Target, bacterial thioredoxin: MAENIVVLSDANFDNEVGQSDLPVLVDFWAPWCGPCLMVAPVVEKLAEEYKGKCKFGKLNVDENPVTAGRFGIRSIPTLILFKDGQIVDKVIGAVPKETIEEMIKKAL

Starting antibody Fv: VH: QVQLQQSGAEVKKPGSSVKVSCKASGGISIYSSVSWVRQAPGQGLEWMGGILLFYGKANYAQKFQGRVTITADESTSTAYMELSSLRSEDTAVYYCAQEDDLGPGLEYWGKGTLVTVSS VL: SYVLTQPPSASGTPGQRVAISCSGSNSNGDGLIVHWYQQLPGAAPKLLIYSGDRRPSGVPDRFSGSNSGTSASLAISRLQSEDEADYYCAALDFGSRVDVFGGGTKVTVL

Modelled complex:
């Protein structure tokens, strides 16, 4: 797991995402989710490419159901882009890298 | 702006079924969900079930499991709720409601469909 | 899934602050963050607060939400006669994929 991807939890979400000076892409996932595991290396690559421009976090929905419920997560993987504490974009499913890059660019 | 248009009021006999439609106008993301919420006269809101448009898969409240079927037709932007084995206690206003494409919570509501079950 | 408990009623006079509680946990004992809905007499419900404390466009800032542990609260400051309505909390239990509404609170403006 790349060192520039924050492990998010119900306890730290508001601090890491709500108080971030950068846009934050959040990967909502679980270990049993095959498509989530396909998305993980793409998110890791983008985290290196956008270092200093976008913050990246992962939230395990099994361990953090309050935050998953708070943001209406009904299926995984779900990627949500936050900026200034507000949702800017959302996609569901194992989407290609280019789709995730388009999300990030909306917030830059 | 999403507007939800529901089918008209219905009067049904006990033991029959009802199917209510909910058409969404406007460009909405398929990543949102549509819920069905009913309200019996003088009572509170009761979530029956919902469907995530992207996958077309529904989830149901335990109370209605086996009696309710929720479907969606993405090409017409229409969701349906069918409730079978009707009883007099199923007399209620049935609302469809939809999340905004980015945010959680049911931001868009239909006007409701009154279903009356009487012999 | 959650079982959400609200007081059946609350009241205040114009200009006062009224707070409505919503409490409950699911079978796992998870904390609670809710959405709030307002239902005016004879109308469909309207989303008032989402994700615990966020207001949709067009909702006055005198409506606010808060959450602590397994409890949530909707506050109405500077109460107005038009705020007389039923108020519902709701939550999504991710584990079961089920939404739940509280029983509702009738707010009366005296």
């Amino acid at each position: 797991m790349a060192e520039n991807i924050v492990v998010l939890s119900d306890a730290n979400f508001d601090n890491e995402v709500g108080q971030s000076d950068l846009p934050v892409l959040v990967d909502f996932w679980a270990p049993w989710c095959g498509p989530c595991l396909m998305v993980a290396p793409v998110v890791e690559k983008l985290a290196e490419e956008y270092k200093g421009k976008c913050k990246f976090g992962k939230l395990n929905v099994d361990e953090n159901p309050v935050t998953a419920g708070r943001f209406g997560i009904r299926s995984i993987p779900t990627l949500i882009l936050f900026k200034d504490g507000q949702i800017v974009d959302k996609v569901i499913g194992a989407v290609p890298k280019e789709t995730i890059e388009e999300m990030i660019k909306k917030a830059l | 702006q999403v507007q939800l248009q529901q089918s008209g009021a219905e009067v049904k006999k006990p033991g029959s079924s009802v199917k209510v439609s909910c058409k969404a106008s406007g460009g909405i993301s398929i990543y949102s969900s549509v819920s069905w919420v009913r309200q019996a006269p003088g009572q509170g809101l009761e979530w029956m079930g919902g469907i995530l448009l992207f996958y077309g898969k529904a989830n149901y409240a335990q109370k209605f499991q086996g009696r309710v079927t929720i479907t969606a037709d993405e090409s017409t932007s229409t969701a349906y709720m069918e409730l079978s084995s009707l009883r007099s206690e199923d007399t209620a206003v049935y609302y469809c409601a939809q999340e905004d494409d980015l945010g959680p919570g049911l931001e868009y509501w239909g006007k409701g469909t009154l279903v009356t079950v009487s012999s | 899934s959650y079982v959400l408990t609200q007081p059946p009623s609350a009241s205040g006079t114009p200009g006062q602050r009224v707070a409505i509680s919503c409490s409950g946990s699911n079978s796992n004992g998870d904390g609670l963050i809710v959405h709030w809905y307002q239902q005016l007499p004879g109308a469909a419900p309207k989303l008032l607060i989402y994700s615990g404390d966020r207001r949709p466009s067009g909702v006055p800032d005198r409506f606010s939400g808060s959450n602590s542990g397994t409890s949530a609260s909707l506050a109405i400051s500077r109460l107005q006669s038009e705020d007389e309505a039923d108020y519902y909390c709701a939550a999504l239990d991710f584990g079961s994929r089920v939404d739940v509404f509280g029983g509702g609170t009738k707010v009366t403006v005296l």

The site spans a helix (Pro65 to Phe71), the following loop (Gly72 to Ile76) and a strand (Gln86 to Ile92), along with Trp32 and Val61. Antibody residues are marked HC (heavy chain) or LC (light chain), and unmarked residues belong to thioredoxin. Numbering is sequential along each chain. At the start, HC Glu99 and LC Asp99 form salt bridges with Arg74, while the HC covers the strand and the LC covers the helix.

All structures and binding outcomes here are computed, and none comes from an assay. Each design is built on, and compared with, the best so far, called the template.

## Design 1

HC Tyr55→Lys, in CDR-H2, is predicted to strengthen binding. The tyrosine lies against Ser75 and Ile92, whereas the lysine makes no lasting contact. That packing appears dispensable, though the contacts do not explain the gain. This design becomes the template.

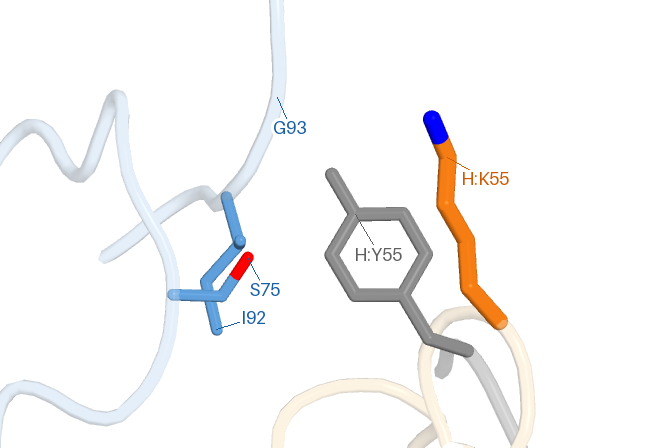
HC Tyr55→Lys near Ser75, Ile92 and Gly93, with the old side chain gray, the new one orange and the target blue. In every panel, a dashed line is a polar contact in that particular model; some don't hold up in repeat predictions, and the text doesn't count them.

## Design 2

With LC Arg54→Gln, in CDR-L2, predicted binding is greatly reduced. The arginine rests on Phe71 and hydrogen bonds to the Gly85 backbone, although it sits near the like charge of Arg70. The variant cannot be placed reliably, so the cause is unclear and the template stays.

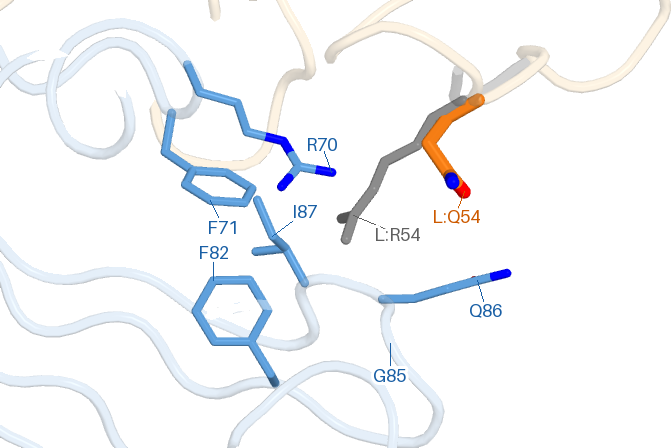
LC Arg54→Gln overlaid on the template's pose, near Arg70, Phe71, Gly85 and Gln86.

## Design 3

HC Pro104→Leu with LC Asp30→Ile, His35→Phe and Leu92→Thr comes out far behind in the prediction, with no dependable pose. In the template, HC Pro104 meets Phe71, LC Asp30 meets Val66, LC His35 grazes Arg70, and LC Leu92 covers Gly69, Gly72 and Arg74. Any of these changes could be responsible, and none is kept.

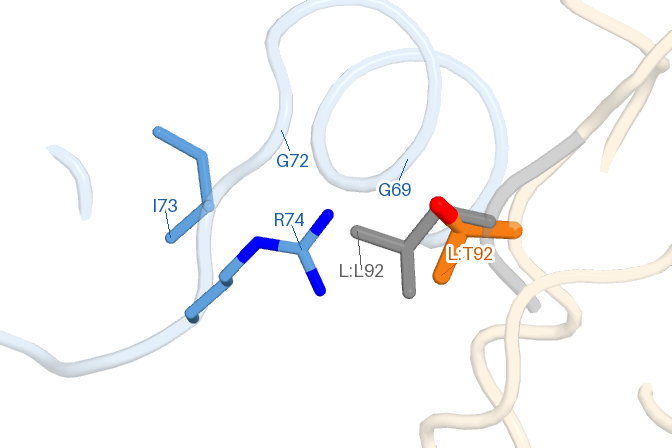
LC Leu92→Thr overlaid on the template's pose, beside Gly69, Gly72 and Arg74.

## Design 4

LC Leu32→Phe, Ile33→Val and Val34→Ala, all in CDR-L1, together improve predicted binding. LC Phe32 just reaches Val66, the shorter LC Val33 leaves Val66 but stays on Arg70, and LC position 34 remains out of contact.

Nearby, LC Asp30 gains Pro65, LC Phe94 gains Trp32, and LC His35 hydrogen bonds to the Gly69 backbone. The LC Asp53 salt bridge with Arg70 is lost, as is the packing of LC Arg54 on Phe71 and HC Leu102 on Val88. The loop may settle better against the helix, but no single mutation can be credited. All three enter the template.

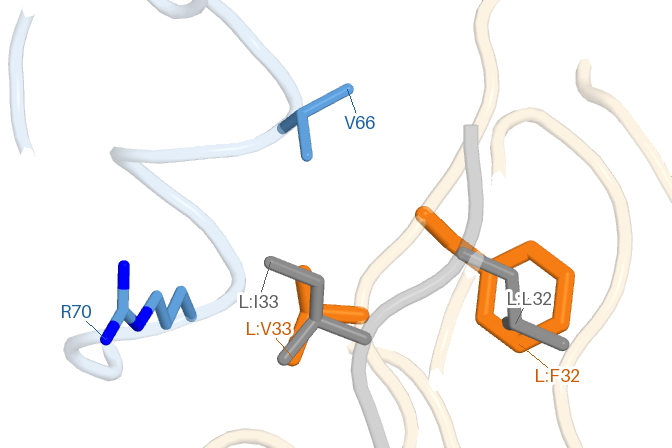
LC Ile33→Val and Leu32→Phe beside Val66 and Arg70.

## Design 5

Combining HC Phe54→Tyr with LC His35→Gln, Phe94→Val and Asp99→Trp is predicted to weaken binding sharply. No reliable pose emerges. The original residues supply, respectively, packing on Ile92 and Gly93, the Gly69 hydrogen bond, broad packing from Trp32 to Ile76, and an Arg74 salt bridge that tryptophan cannot form. The template is retained.

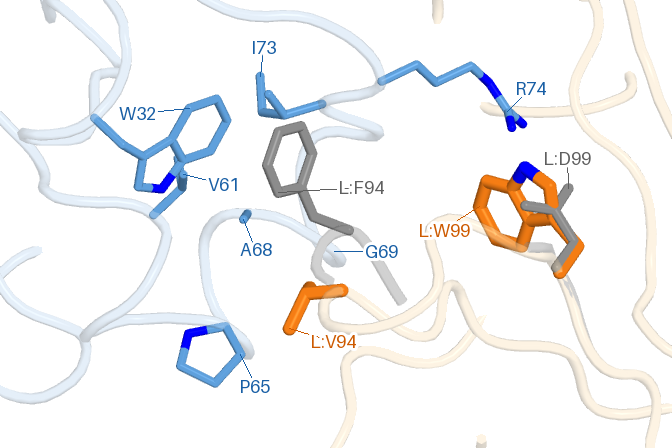
LC Phe94→Val and Asp99→Trp overlaid on the template's pose, near Trp32, Val61, Ile73 and Arg74.

## Design 6

HC Ile28→Phe, Ile30→Arg and Lys55→Asn with LC Arg54→Gln come out ahead in the prediction. Neither CDR-H1 position, HC 28 or 30, holds a contact before or after. HC Asn55 gives up a Ser75 hydrogen bond that the lysine makes in the current template. LC Gln54 bonds to Gln86 instead of Gly85 and removes a positive charge near Arg70, while HC Leu52 takes over packing on Arg74 from HC Ser33.

Less repulsion could help, but the same LC mutation alone falls far behind in design 2, so its effect seems to depend on context. All four are carried forward.

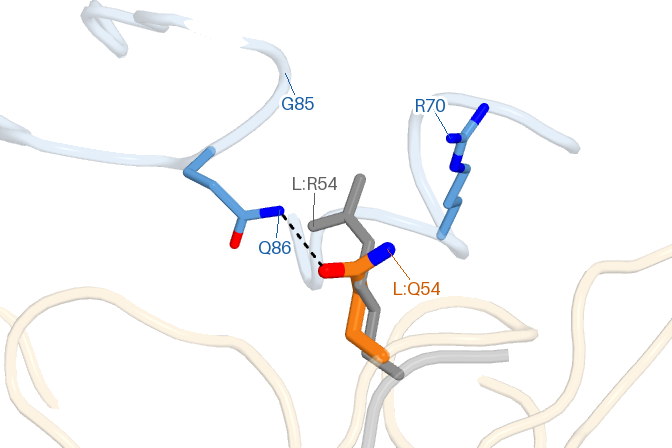
LC Arg54→Gln near Arg70, Gly85 and Gln86.

## Design 7

Predicted binding drops with LC Asp30→Met, Ser51→Asp and Gln54→His. LC Met30 adds Val66 to its Pro65 contact, and LC Asp51 trades a hydrogen bond to the Arg70 backbone for a salt bridge. LC His54 loses Gln86, and the LC His35 bond to Gly69 also disappears. The new ion pair may not repay these losses. The template stands.

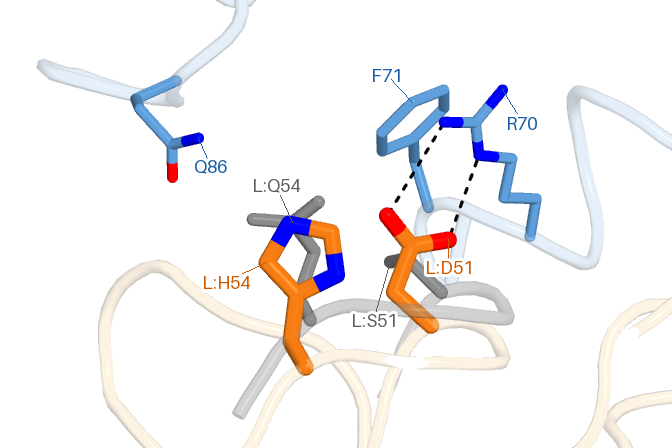
LC Ser51→Asp and Gln54→His near Arg70, Phe71 and Gln86.

## Design 8

HC Asn55→Tyr and Asp101→Asn with LC Asp30→Gly and Val33→Ile fall well behind in the prediction. The two reversions restore packing, HC Tyr55 on Ser75 and Ile92, and LC Ile33 on Val66. However, HC Asn101 loses a backbone hydrogen bond to Lys90, and LC Gly30 leaves Pro65. Removing an acid near Lys90 might also cost some attraction. None is adopted.

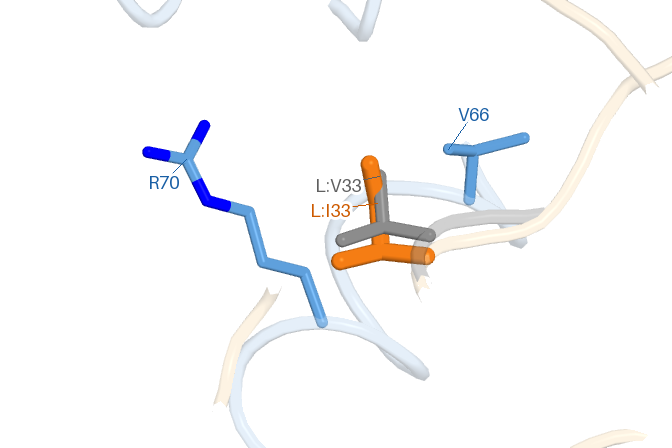
LC Val33→Ile beside Val66 and Arg70.

## Design 9

HC Leu52→Tyr, in CDR-H2, reduces predicted binding. The leucine touches only Arg74, while the tyrosine also reaches Ser75 and Ile92. Extra contact brings no benefit, perhaps because the ring crowds the space beside Arg74. Leucine stays.

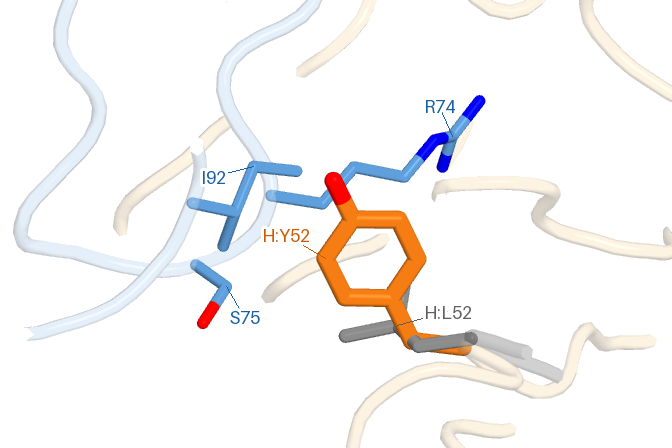
HC Leu52→Tyr beside Arg74, Ser75 and Ile92.

## Design 10

The set of HC Ser33→Asp and Leu102→Phe with LC Tyr50→Phe and Leu92→Phe is predicted to weaken binding. HC Asp33 turns a hydrogen bond with Arg74 into a salt bridge. HC Phe102 spreads from Asp89 to Ile87 and Lys90, and LC Phe92 adds Ile73, though LC Phe94 loses Ser75. LC framework position 50 stays out of contact. A third acid at Arg74 may be costly to bury, but the mostly richer contacts leave the result unexplained. The template holds.

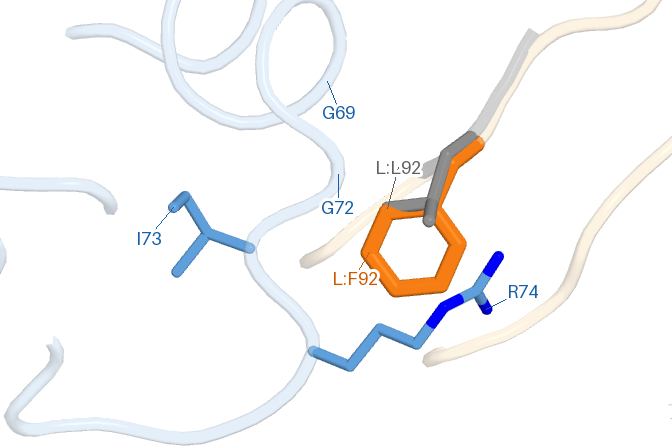
LC Leu92→Phe against Gly69, Gly72, Ile73 and Arg74.

## Design 11

HC Phe54→Gln with LC Gln54→Ile and Phe94→Asn cuts predicted binding substantially. HC Gln54 only brushes Ile92, and LC Ile54 loses the Gln86 hydrogen bond. In CDR-L3, LC Phe94 spans Trp32, Val61 and Ile73 through Ile76, whereas asparagine reaches only Val61, bonding to its backbone, and Ala68. Polar amides probably suit these largely nonpolar patches poorly. The mutations are dropped.

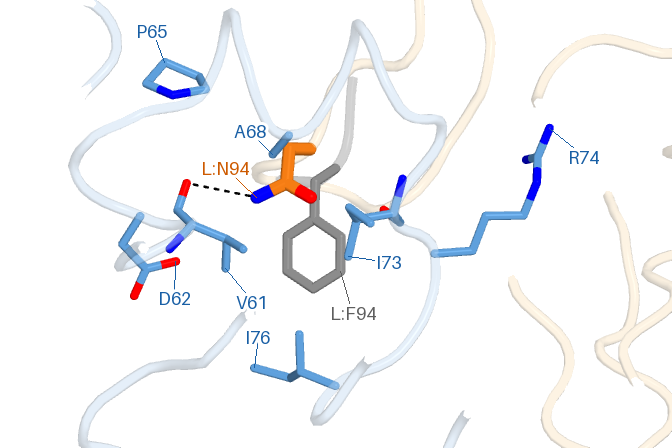
LC Phe94→Asn near Val61, Ala68, Ile73 and Ile76.

## Design 12

LC Gly31→Arg, Ser51→Ala, Gln54→Asp and Phe94→Ala leave the design far behind in the prediction. LC Arg31 only skims Val66, as the glycine does, and LC Ala51 still bonds to Arg70 through its backbone. LC Asp54 loses Gln86, LC Ala94 touches only Ala68, and the LC His35 bond to Gly69 goes. The missing ring is a plausible contributor. The template is unchanged.

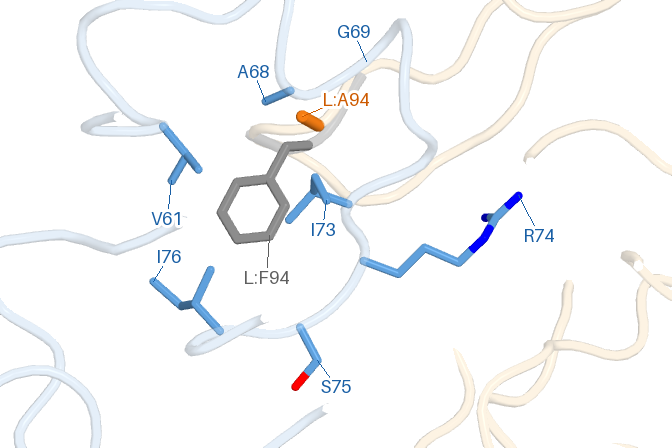
LC Phe94→Ala near Val61, Ala68, Ile73 and Ile76.

## Design 13

For HC Tyr31→Glu, Leu52→Asp and Leu102→Tyr with LC Phe94→Leu, predicted binding is much reduced. HC Asp52 and HC Tyr102 gain hydrogen bonds to Ser75 and Asp89, respectively. But HC Glu31 keeps only Ile92, losing Lys90 and Val91, and LC Leu94 meets only Val61 and Ala68. The new polar bonds apparently cannot replace the aromatic packing, and nothing is kept.

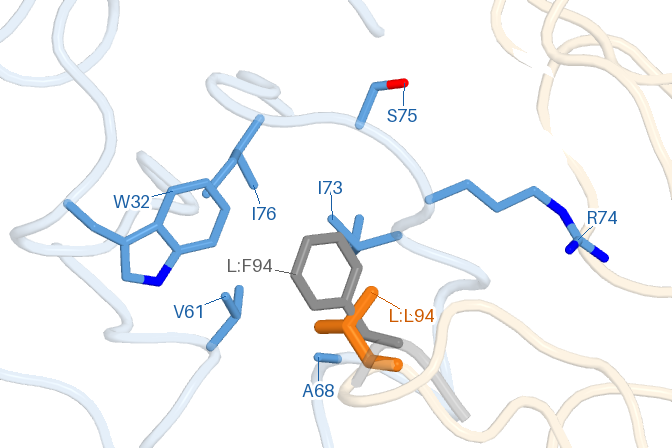
LC Phe94→Leu near Trp32, Val61, Ala68 and Ile73.

## Design 14

LC Phe94→Pro alone comes out behind in the prediction. Proline sits on Pro65 and Ala68 and gives up all the phenylalanine's partners. LC Arg97 gains packing and a backbone hydrogen bond at Arg74, which may soften the loss. Phenylalanine stays.

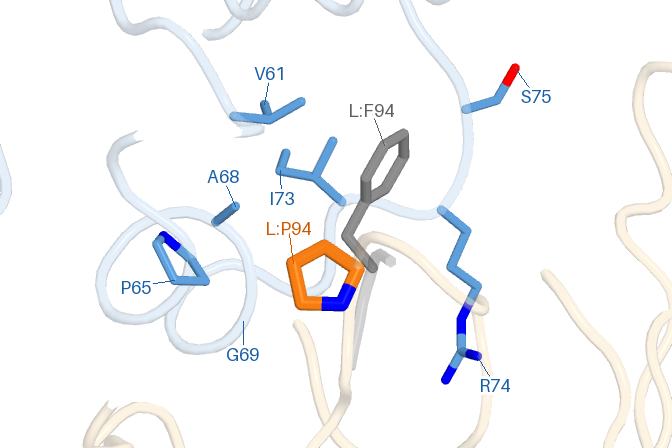
LC Phe94→Pro near Val61, Pro65, Ala68 and Ile73.

## Design 15

On its own, LC Phe94→Leu is predicted to weaken binding greatly. Leucine touches Ala68 and Ile73 but loses Trp32, Val61 and Arg74 through Ile76. Hydrophobicity alone seems insufficient here, and the ring's reach and flat shape probably matter. The template is kept.

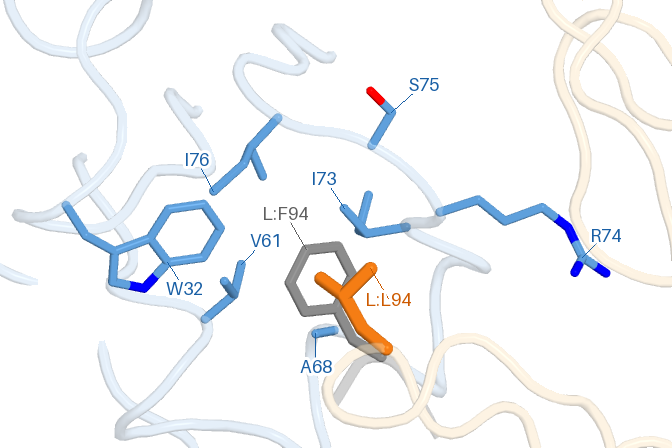
LC Phe94→Leu beside Ala68 and Ile73, with Trp32, Val61 and Ile76 also drawn.

## Design 16

HC Tyr31→Ile, Ser35→Trp, Glu99→Tyr and Leu102→Glu bring a steep fall in predicted binding, and the pose is uncertain. The mutations remove the ring on Lys90 to Ile92, put bulk where serine just reaches Arg74, remove an Arg74 salt bridge, and set an acid beside Asp89. Each could hurt, and none is retained.

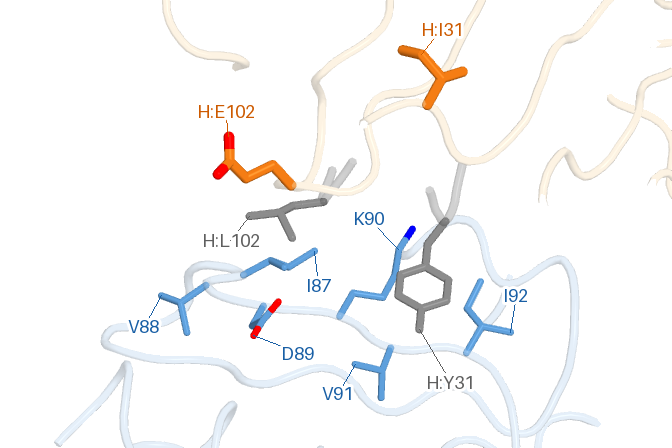
HC Leu102→Glu and Tyr31→Ile overlaid on the template's pose, along Ile87 to Ile92.

## Final design

Design 6 is the best overall and comes out far ahead of the start in the prediction, with a confidently modelled interface. It carries HC Ile28→Phe, Ile30→Arg and Tyr55→Asn, and LC Leu32→Phe, Ile33→Val, Val34→Ala and Arg54→Gln.

Final sequence: VH: QVQLQQSGAEVKKPGSSVKVSCKASGGFSRYSSVSWVRQAPGQGLEWMGGILLFNGKANYAQKFQGRVTITADESTSTAYMELSSLRSEDTAVYYCAQEDDLGPGLEYWGKGTLVTVSS VL: SYVLTQPPSASGTPGQRVAISCSGSNSNGDGFVAHWYQQLPGAAPKLLIYSGDQRPSGVPDRFSGSNSGTSASLAISRLQSEDEADYYCAALDFGSRVDVFGGGTKVTVL

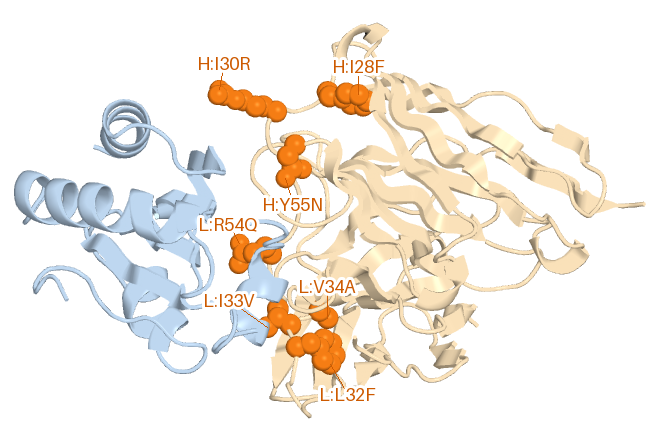
The final complex, with thioredoxin pale blue, the antibody pale orange and side chains that differ from the start as orange spheres.

## What the target wants

The predictions most clearly favor phenylalanine at LC 94, covering Trp32, Val61 and Ile73 to Ile76. Single mutations also favor leucine over tyrosine at HC 52, and lysine over tyrosine at HC 55, where the final asparagine needs no contact.

Other preferences rest on combined mutations and are less certain. Arg74 is held by acids at HC 99 and LC 99, with HC Ser33 and LC Leu92 alongside. The strand takes aromatic rings at HC 31 and 54, plus HC Asp101 at Lys90 and HC Leu102 at Asp89. The helix takes compact packing from LC Val33 and HC Pro104, and backbone hydrogen bonds from LC His35 and Ser51. LC Gln54 suits Gln86, though only in the later context.

The predictions argue against shrinking the aromatic residues, removing the Arg74 salt bridges, or adding bulk or charge merely to make more contacts.